# An antibody Fv against a cupin domain-containing protein

Target, an archaeal cupin domain-containing protein: MITRAVDTKTVKVTNKITRRMVVCGQKCQIIEFVLEKGAVIPAHRHPHEQIGYVQKGKLKMLIDGQISILTQGDGYWIEPNVEHEVEVLEDSIAIDVFSPPREDFKT

Starting Fv, with the heavy chain (HC) and light chain (LC) each numbered sequentially: VH: QVQLKQSGAELMKPGASVKISCKATGYNFRTNYMEWVKQRPGHGLEWIGEIYPLYGTANYNEKFKGKATLTADTSSNTAYMQLSSLTSEDSAVYYCARLMYHEIYGISIHGMDFWGQGTSVTVSS VL: DIQLTQSPASLSASVGETVTITCRASGNIFNSLAWYQQKQGKSPQLLVYNANTLEDGVPSRFSGSGSGTQYSLKINSLQPEDFGNYYCQHGFRLPLTFGGGTKLELK

Predicted starting complex, target first:
Amino acid sequence: MITRAVDTKTVKVTNKITRRMVVCGQKCQIIEFVLEKGAVIPAHRHPHEQIGYVQKGKLKMLIDGQISILTQGDGYWIEPNVEHEVEVLEDSIAIDVFSPPREDFKT
Amino acid sequence: QVQLKQSGAELMKPGASVKISCKATGYNFRTNYMEWVKQRPGHGLEWIGEIYPLYGTANYNEKFKGKATLTADTSSNTAYMQLSSLTSEDSAVYYCARLMYHEIYGISIHGMDFWGQGTSVTVSS
Amino acid sequence: DIQLTQSPASLSASVGETVTITCRASGNIFNSLAWYQQKQGKSPQLLVYNANTLEDGVPSRFSGSGSGTQYSLKINSLQPEDFGNYYCQHGFRLPLTFGGGTKLELK
């Protein structure tokens, strides 16, 4: 099954953060996040495993107490229930994969 | 709006099992962690574990593995905790509590913002 | 596991006084700290989260502060309804743990 970008919906999370569900399978889900410089995703956790990478820009990520600066092409792995926080240092695009799919992101 | 209502007090014999219920109203039960906390006189508060109701997946404090079993019924918005092989050390008040949910970001953050009224379990010697 | 050491264990004070309760973590918890008040015979009630953010409906005489491993709850101008037990709790990693509690009594 193919999902065309024009048929997907963009959700405004905040003035500086939007997300778009690119595709959702039975076990995996891809989300595109568009992040303006200065956005902060507060420290949080969820039961979903998360893998992603920076398609564009620069992020400061705190994952399980470890701070890393990520730029284009860099990837990250967030295990279930691991606390993480993101600070957006430059306008960025992050591609995240969740398993299982986030029910709250299907809309 | 948010309310957690727990089942009533239990008087139990050693070696028995007990199942405590926690019925949630006023929020999305399925996609919010439910925490369980033990309070004995003189021992403060101890975290037992948590459950994510949609998946039925639980995380336990190692101290309570084998003692506590957490389940959830999303059709009735009710979380359960079963305590097995009861001893006098299990005599306590048990609380369910919701992990705080930040609606703007759609994320769970630390802190337990709504608590049940507590369930007293007394194990006779 | 991260342990929280709360002090003092008990504290006597008069109405109108200012008191401070401390909570020391055995490792950095990155401001993932909450404070609770528990009155006799009642469930705990959240006062502060993220170390310094007041929960809605909590009087402004309560304030949280700290970072790293050292945190405090301050109560300015104590009122009769402030006497009871206070607990800190971290949410940085599983297992979640509580401090040992502080009993605040009328002098």

All structures and binding effects described here come from computational prediction, not from experiments.

## The HC loops near target E103 and P42

The first round makes the change HC L54->S in CDR-H2, where the leucine rests against target E103. Predicted affinity is essentially unchanged, and the starting design remains the current lead. The serine only grazes E103, while HC Y33 gains contact with target R45 and HC Y52 with target H48. Either the leucine contributes little or these contacts make up for it.

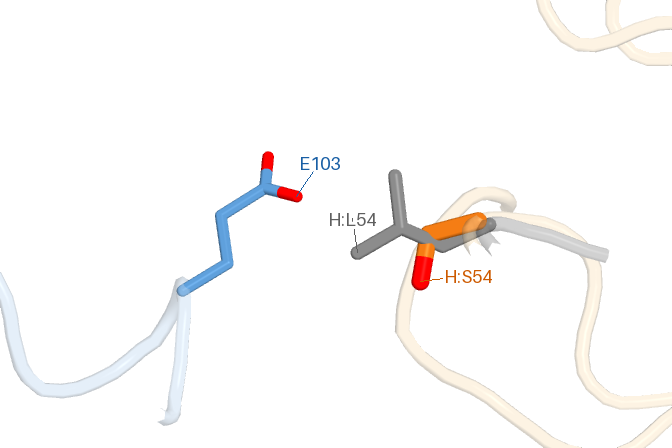
HC L54->S beside target E103, with the old side chain in gray, the new one in orange and the target in blue. Only one of the repeated predictions is pictured each time, with dashes for its possible hydrogen bonds; the text goes by what most predictions agree on, which may be fewer bonds.

Next is HC I107->L in CDR-H3, at a residue lying against target P42 and H44. The variant is a better predicted binder and becomes the current lead. Leucine touches the same residues, so the contacts alone do not explain the gain. Moving the branch point away from the backbone may let an equally hydrophobic side chain settle more comfortably on these rings.

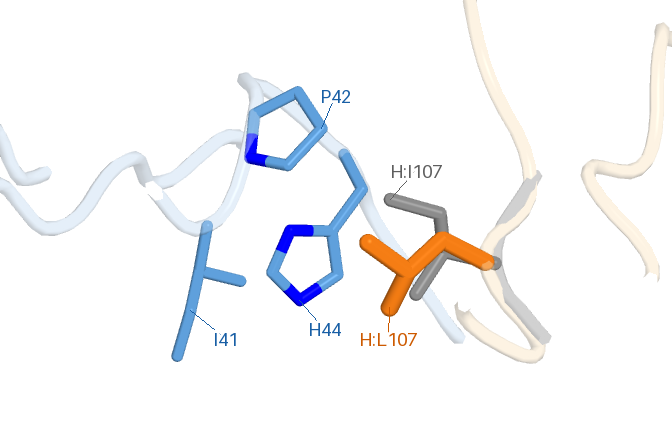
HC I107->L with target I41, P42 and H44.

HC Y105->T changes a CDR-H3 tyrosine that spans target T14 and P42. Predicted affinity decreases, and the tyrosine stays. Threonine meets target V13 instead, and although HC L107 picks up target I41, the backbone of HC G106 loses its hydrogen bond to target R102. A short side chain probably cannot cover the surface that the ring does.

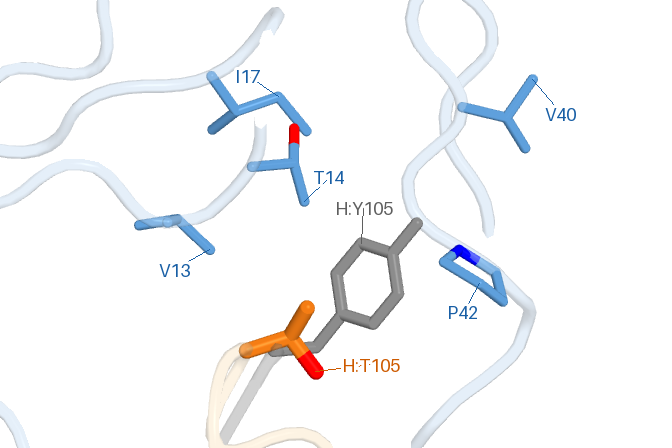
HC Y105->T with target V13, T14, I17, V40 and P42.

## The LC near target L62 and R45

In CDR-L1, LC F30->R replaces a ring that sits on target L62 and G65. This design is predicted to bind worse and is set aside. Arginine keeps L62 and reaches target I67, but leaves G65, and LC F92 comes away from target D64. A flexible, charged side chain seems a poor substitute for a flat ring on this largely nonpolar patch.

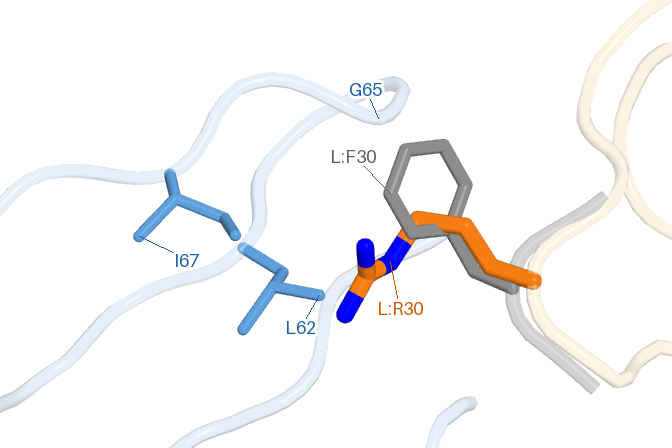
LC F30->R with target L62, G65 and I67.

LC L94->D alters a CDR-L3 leucine that only brushes target R45 and N81. The result is a large predicted loss, so the leucine is kept. The model cannot place this variant with confidence, which leaves no reliable contacts to interpret. A nearby arginine might seem to invite an acid, but burying a carboxylate is costly unless it pairs well, and the leucine may also support the loop.

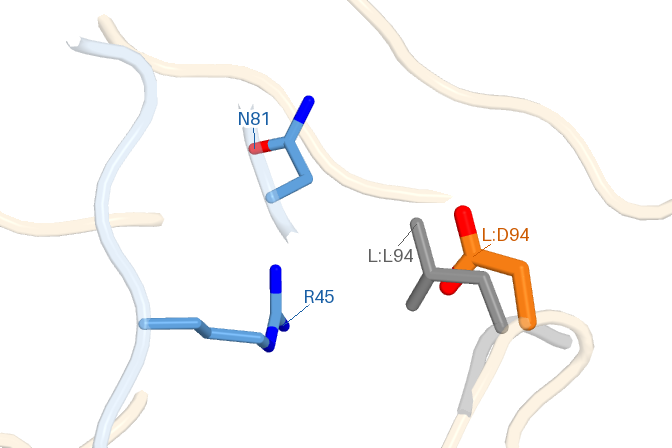
LC L94->D, superimposed on the current lead's pose, with target R45 and N81.

## CDR-H3 and the LC aromatics at target G65

HC S108->Q changes a CDR-H3 residue whose backbone hydrogen-bonds to the backbone of target R45. Predicted affinity increases, and Q108 joins L107 in the current lead. Yet the glutamine only skims target H44 and R45, and neither that backbone bond nor the one from HC G106 to target R102 appears in this structure. The contacts offer no explanation for the gain.

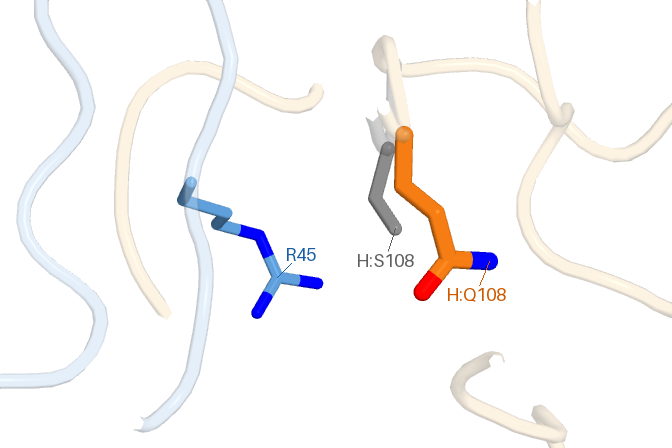
HC S108->Q beside target R45.

With HC Y105->I, the tyrosine on target T14 and P42 gives way to a branched aliphatic residue. The variant is a much poorer predicted binder and is dropped. Isoleucine holds P42 but trades T14 for V13, and a salt bridge between HC E35 and target R45 disappears. Taken with the threonine result, this suggests that the site needs the ring's reach and shape, beyond simple hydrophobicity.

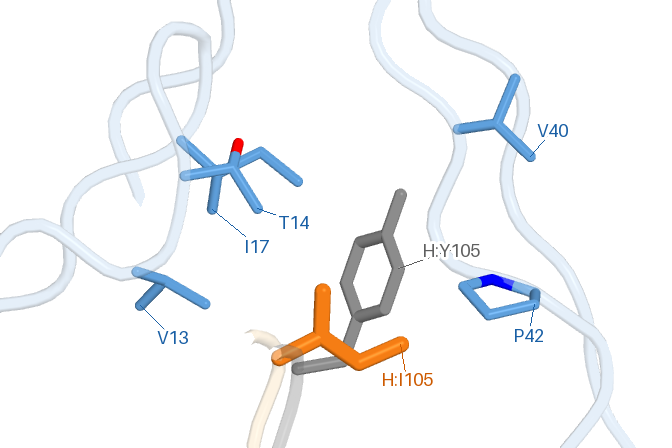
HC Y105->I with target V13, T14, I17, V40 and P42.

LC F92->Y adds a hydroxyl to the CDR-L3 ring lying over target D64 and G65. Predicted affinity falls sharply, and phenylalanine stays. The tyrosine hydrogen-bonds to the backbone of both residues and still rests on G65, but no longer packs against D64. The new bonds may not repay the cost of stripping water from the hydroxyl and repositioning the ring, though the size of the loss is hard to read from the contacts.

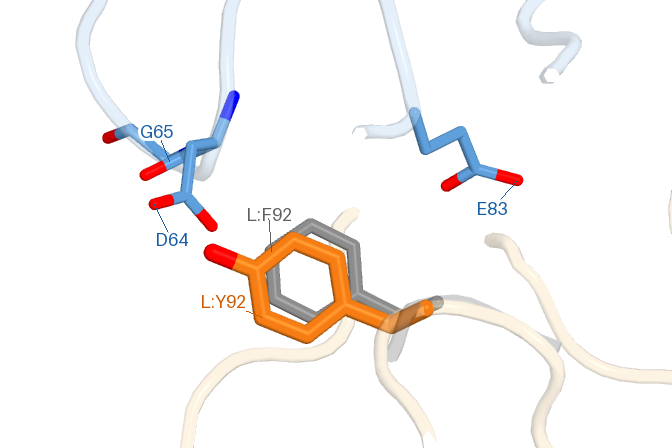
LC F92->Y with target D64, G65 and E83.

LC F30->A trims the ring on target L62 and G65 to a methyl group. This is a predicted loss, and the current lead stands. Alanine scarcely reaches L62 and misses G65, as arginine does. Glycine leaves its backbone exposed, and a flat aromatic face is probably a good way to cover it.

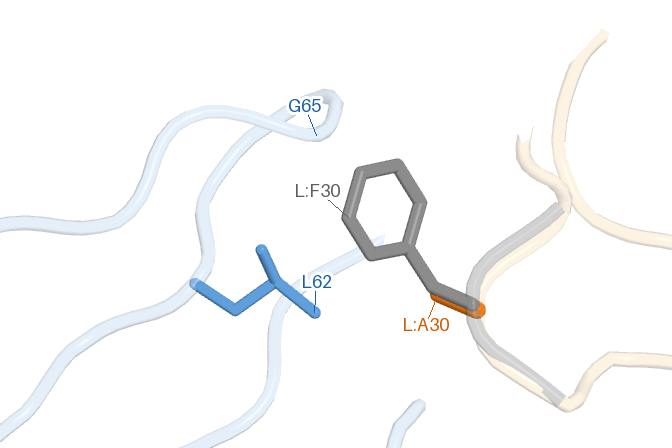
LC F30->A with target L62 and G65.

## Around target P42 and D64

HC M109 enters by the change HC I109->M, at a CDR-H3 position in contact with target P42. The design is predicted to bind better and takes over as the current lead, carrying L107 and Q108 with it. Methionine stays on P42, and HC Y105 now reaches target I17 as well. The unbranched, pliable side chain may give the loop room to seat that tyrosine more fully.

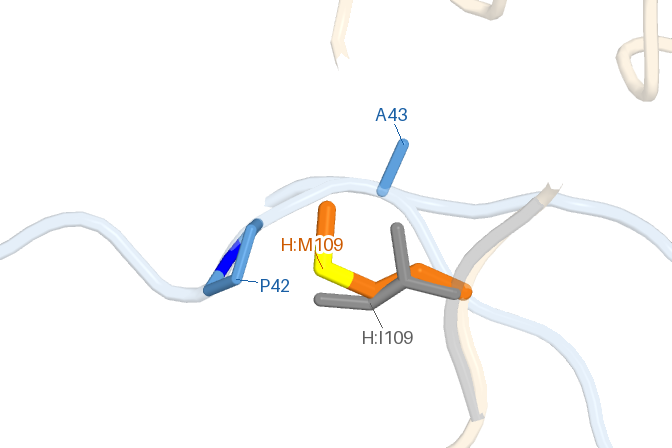
HC I109->M with target P42 and A43.

LC R93->F replaces a CDR-L3 arginine that forms a salt bridge with target D64 and hydrogen-bonds to its backbone. Predicted affinity decreases, so the arginine is retained. Phenylalanine lies on target G65, and contacts appear elsewhere: HC Y33 with target R45, LC F92 with target A43, and a hydrogen bond from HC N59 to target N81.

Against that, HC Y55 loses its bond to the target P101 backbone and HC Y105 leaves target I17. The backbone bond between HC Q108 and target R45, present in the current lead, also goes. Scattered new contacts apparently do not make up for these losses and an unpartnered D64.

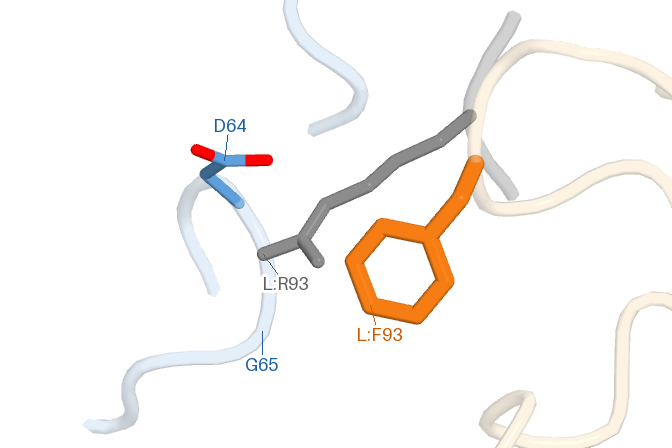
LC R93->F with target D64 and G65.

HC Y105->N changes a tyrosine that by now touches target T14, I17 and P42 and hydrogen-bonds to the target V40 backbone. The variant is predicted to bind far worse and is not kept. No dependable binding mode emerges. As with threonine and isoleucine, the likely problem is that a smaller residue cannot span this surface.

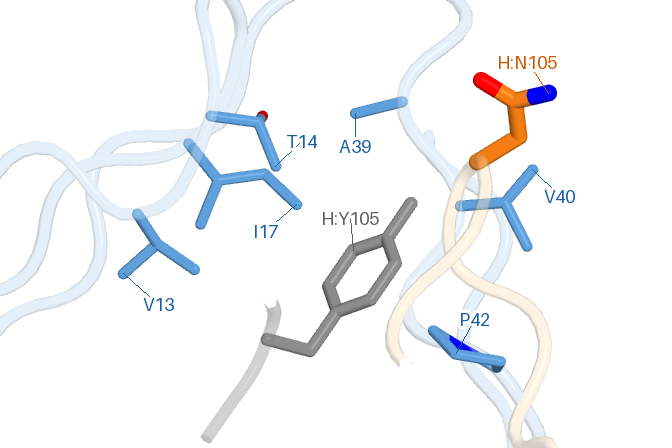
HC Y105->N, superimposed on the current lead's pose, with target V13, T14, I17, A39, V40 and P42.

HC M109->F puts a ring in place of the methionine on target P42. A large predicted loss follows, and methionine stays. Phenylalanine touches target H44 as well as P42, but HC Y105 loses its hold on target I17 and V40, and HC Q108 loses its backbone bond to target R45. The rigid ring seems to gain its own contact by unseating its neighbours.

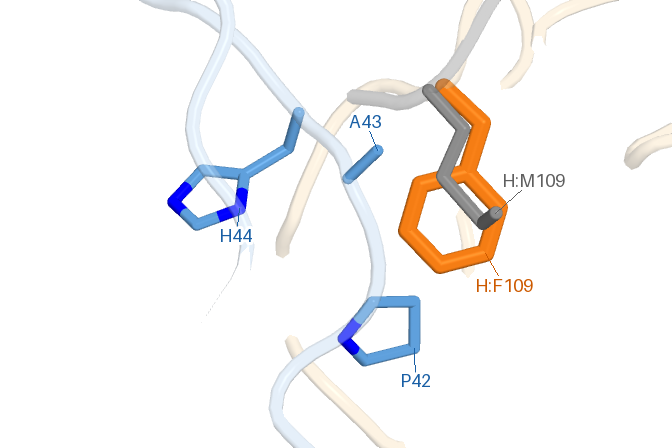
HC M109->F with target P42, A43 and H44.

## CDR-L3 and CDR-H2 along target R45 to H48 and D64

LC L96->V shortens a CDR-L3 leucine that makes only glancing contact with target R45. Predicted affinity holds about level, and the current lead is unchanged. Valine has no consistent contact with the target, which suggests that the leucine's light touch matters little.

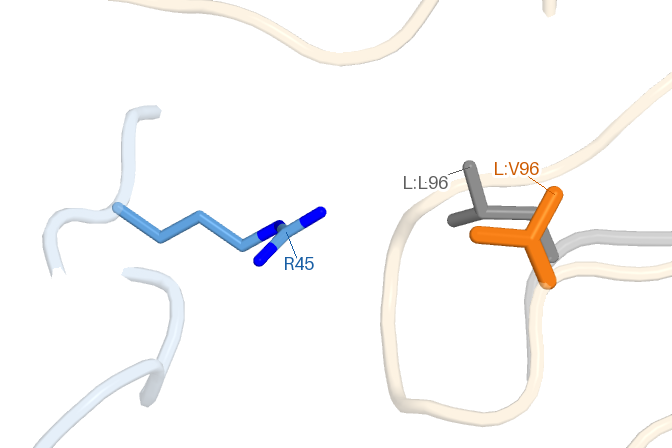
LC L96->V beside target R45.

LC L94->W enlarges a leucine that, in the current lead, just grazes target R45. This variant is a far poorer predicted binder and is discarded. Tryptophan does lie against target N81, and the contacts show no obvious cause for the loss. Since aspartate also fares badly, the position may need a medium-sized nonpolar residue to support the loop or the junction between HC and LC.

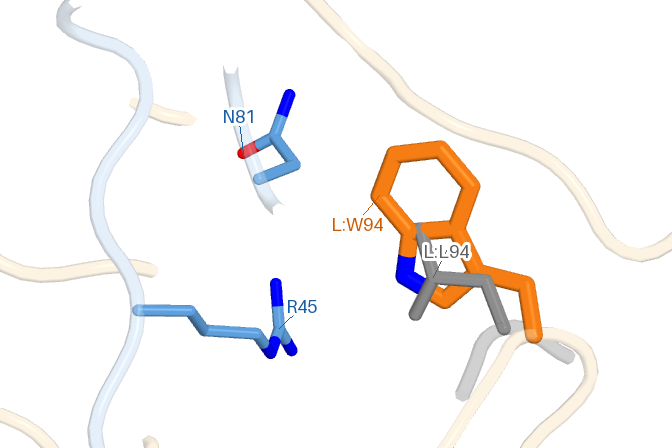
LC L94->W with target R45 and N81.

LC F92->W places a larger ring where phenylalanine covers target D64 and G65. The design is predicted to bind worse, so F92 remains. Tryptophan touches the same residues, but neighbouring LC R93 loses its hydrogen bond to the D64 backbone. Both tyrosine and tryptophan add bulk and a polar group, and this spot seems better suited to the plain ring.

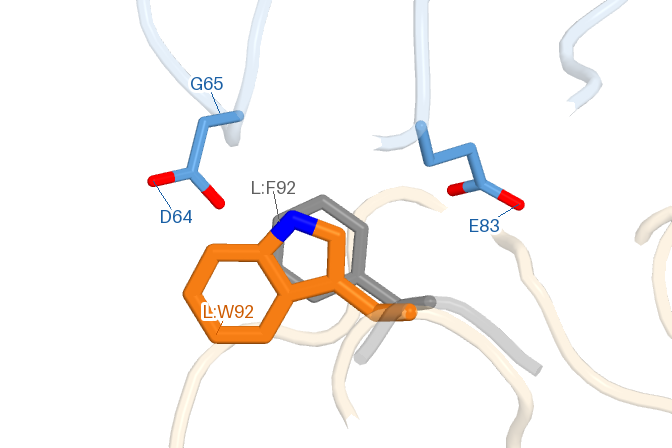
LC F92->W with target D64, G65 and E83.

HC Y52->M swaps out a CDR-H2 ring that rests on target P47. Predicted affinity drops steeply, and the tyrosine is kept. Methionine still touches P47, but the Fv shifts on the target. Aromatic rings stack well on proline, and this one probably helps fix the orientation in a way that a flexible chain cannot.

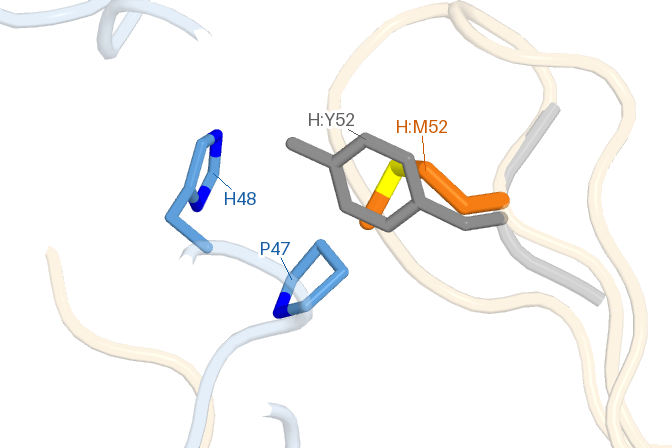
HC Y52->M with target P47 and H48.

## The assembled interface

The best design carries HC I107->L, S108->Q and I109->M, all in CDR-H3. It is a far better predicted binder than the starting Fv, and its interface is modelled with confidence.

Final Fv: VH: QVQLKQSGAELMKPGASVKISCKATGYNFRTNYMEWVKQRPGHGLEWIGEIYPLYGTANYNEKFKGKATLTADTSSNTAYMQLSSLTSEDSAVYYCARLMYHEIYGLQMHGMDFWGQGTSVTVSS VL: DIQLTQSPASLSASVGETVTITCRASGNIFNSLAWYQQKQGKSPQLLVYNANTLEDGVPSRFSGSGSGTQYSLKINSLQPEDFGNYYCQHGFRLPLTFGGGTKLELK

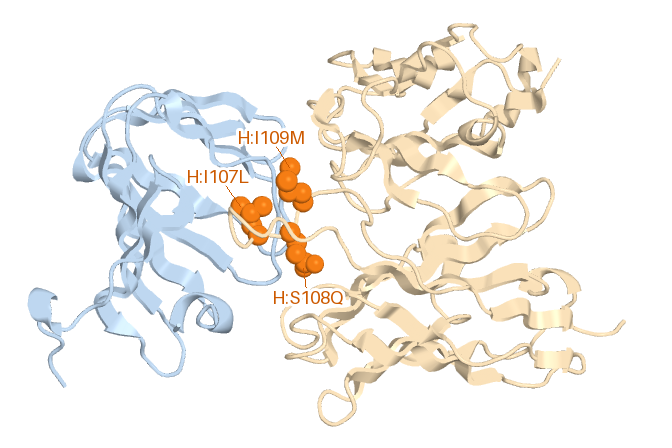
The final complex, with the target in pale blue, the binder in pale orange and the side chains that differ from the start as orange spheres.

## What this target wants

Around target P42, the predictions favor tyrosine at HC 105, reaching target T14, I17 and the V40 backbone, with leucine at HC 107 and pliable methionine at HC 109. Glutamine is preferred to serine at HC 108, for reasons that remain unclear.

At target P47, they favor an aromatic at HC 52. HC Y33 and Y55 also rest on this proline, HC E50 pairs with target R45, and LC S32 hydrogen-bonds to target E83, though none of these is varied here. Over target L62, D64 and G65, the preference is for phenylalanine at LC 30 and 92, with arginine at LC 93 to pair with the aspartate.

Serine at HC 54 and valine at LC 96 are tolerated without predicted benefit. The predictions argue against shrinking HC Y105, putting a ring at HC 109, enlarging LC F92, or giving LC 94 an acidic or bulky residue, however light its contact looks. They favor side chains that fit while leaving their neighbours seated, and an extra contact or hydrogen bond alone is a poor guide to predicted affinity.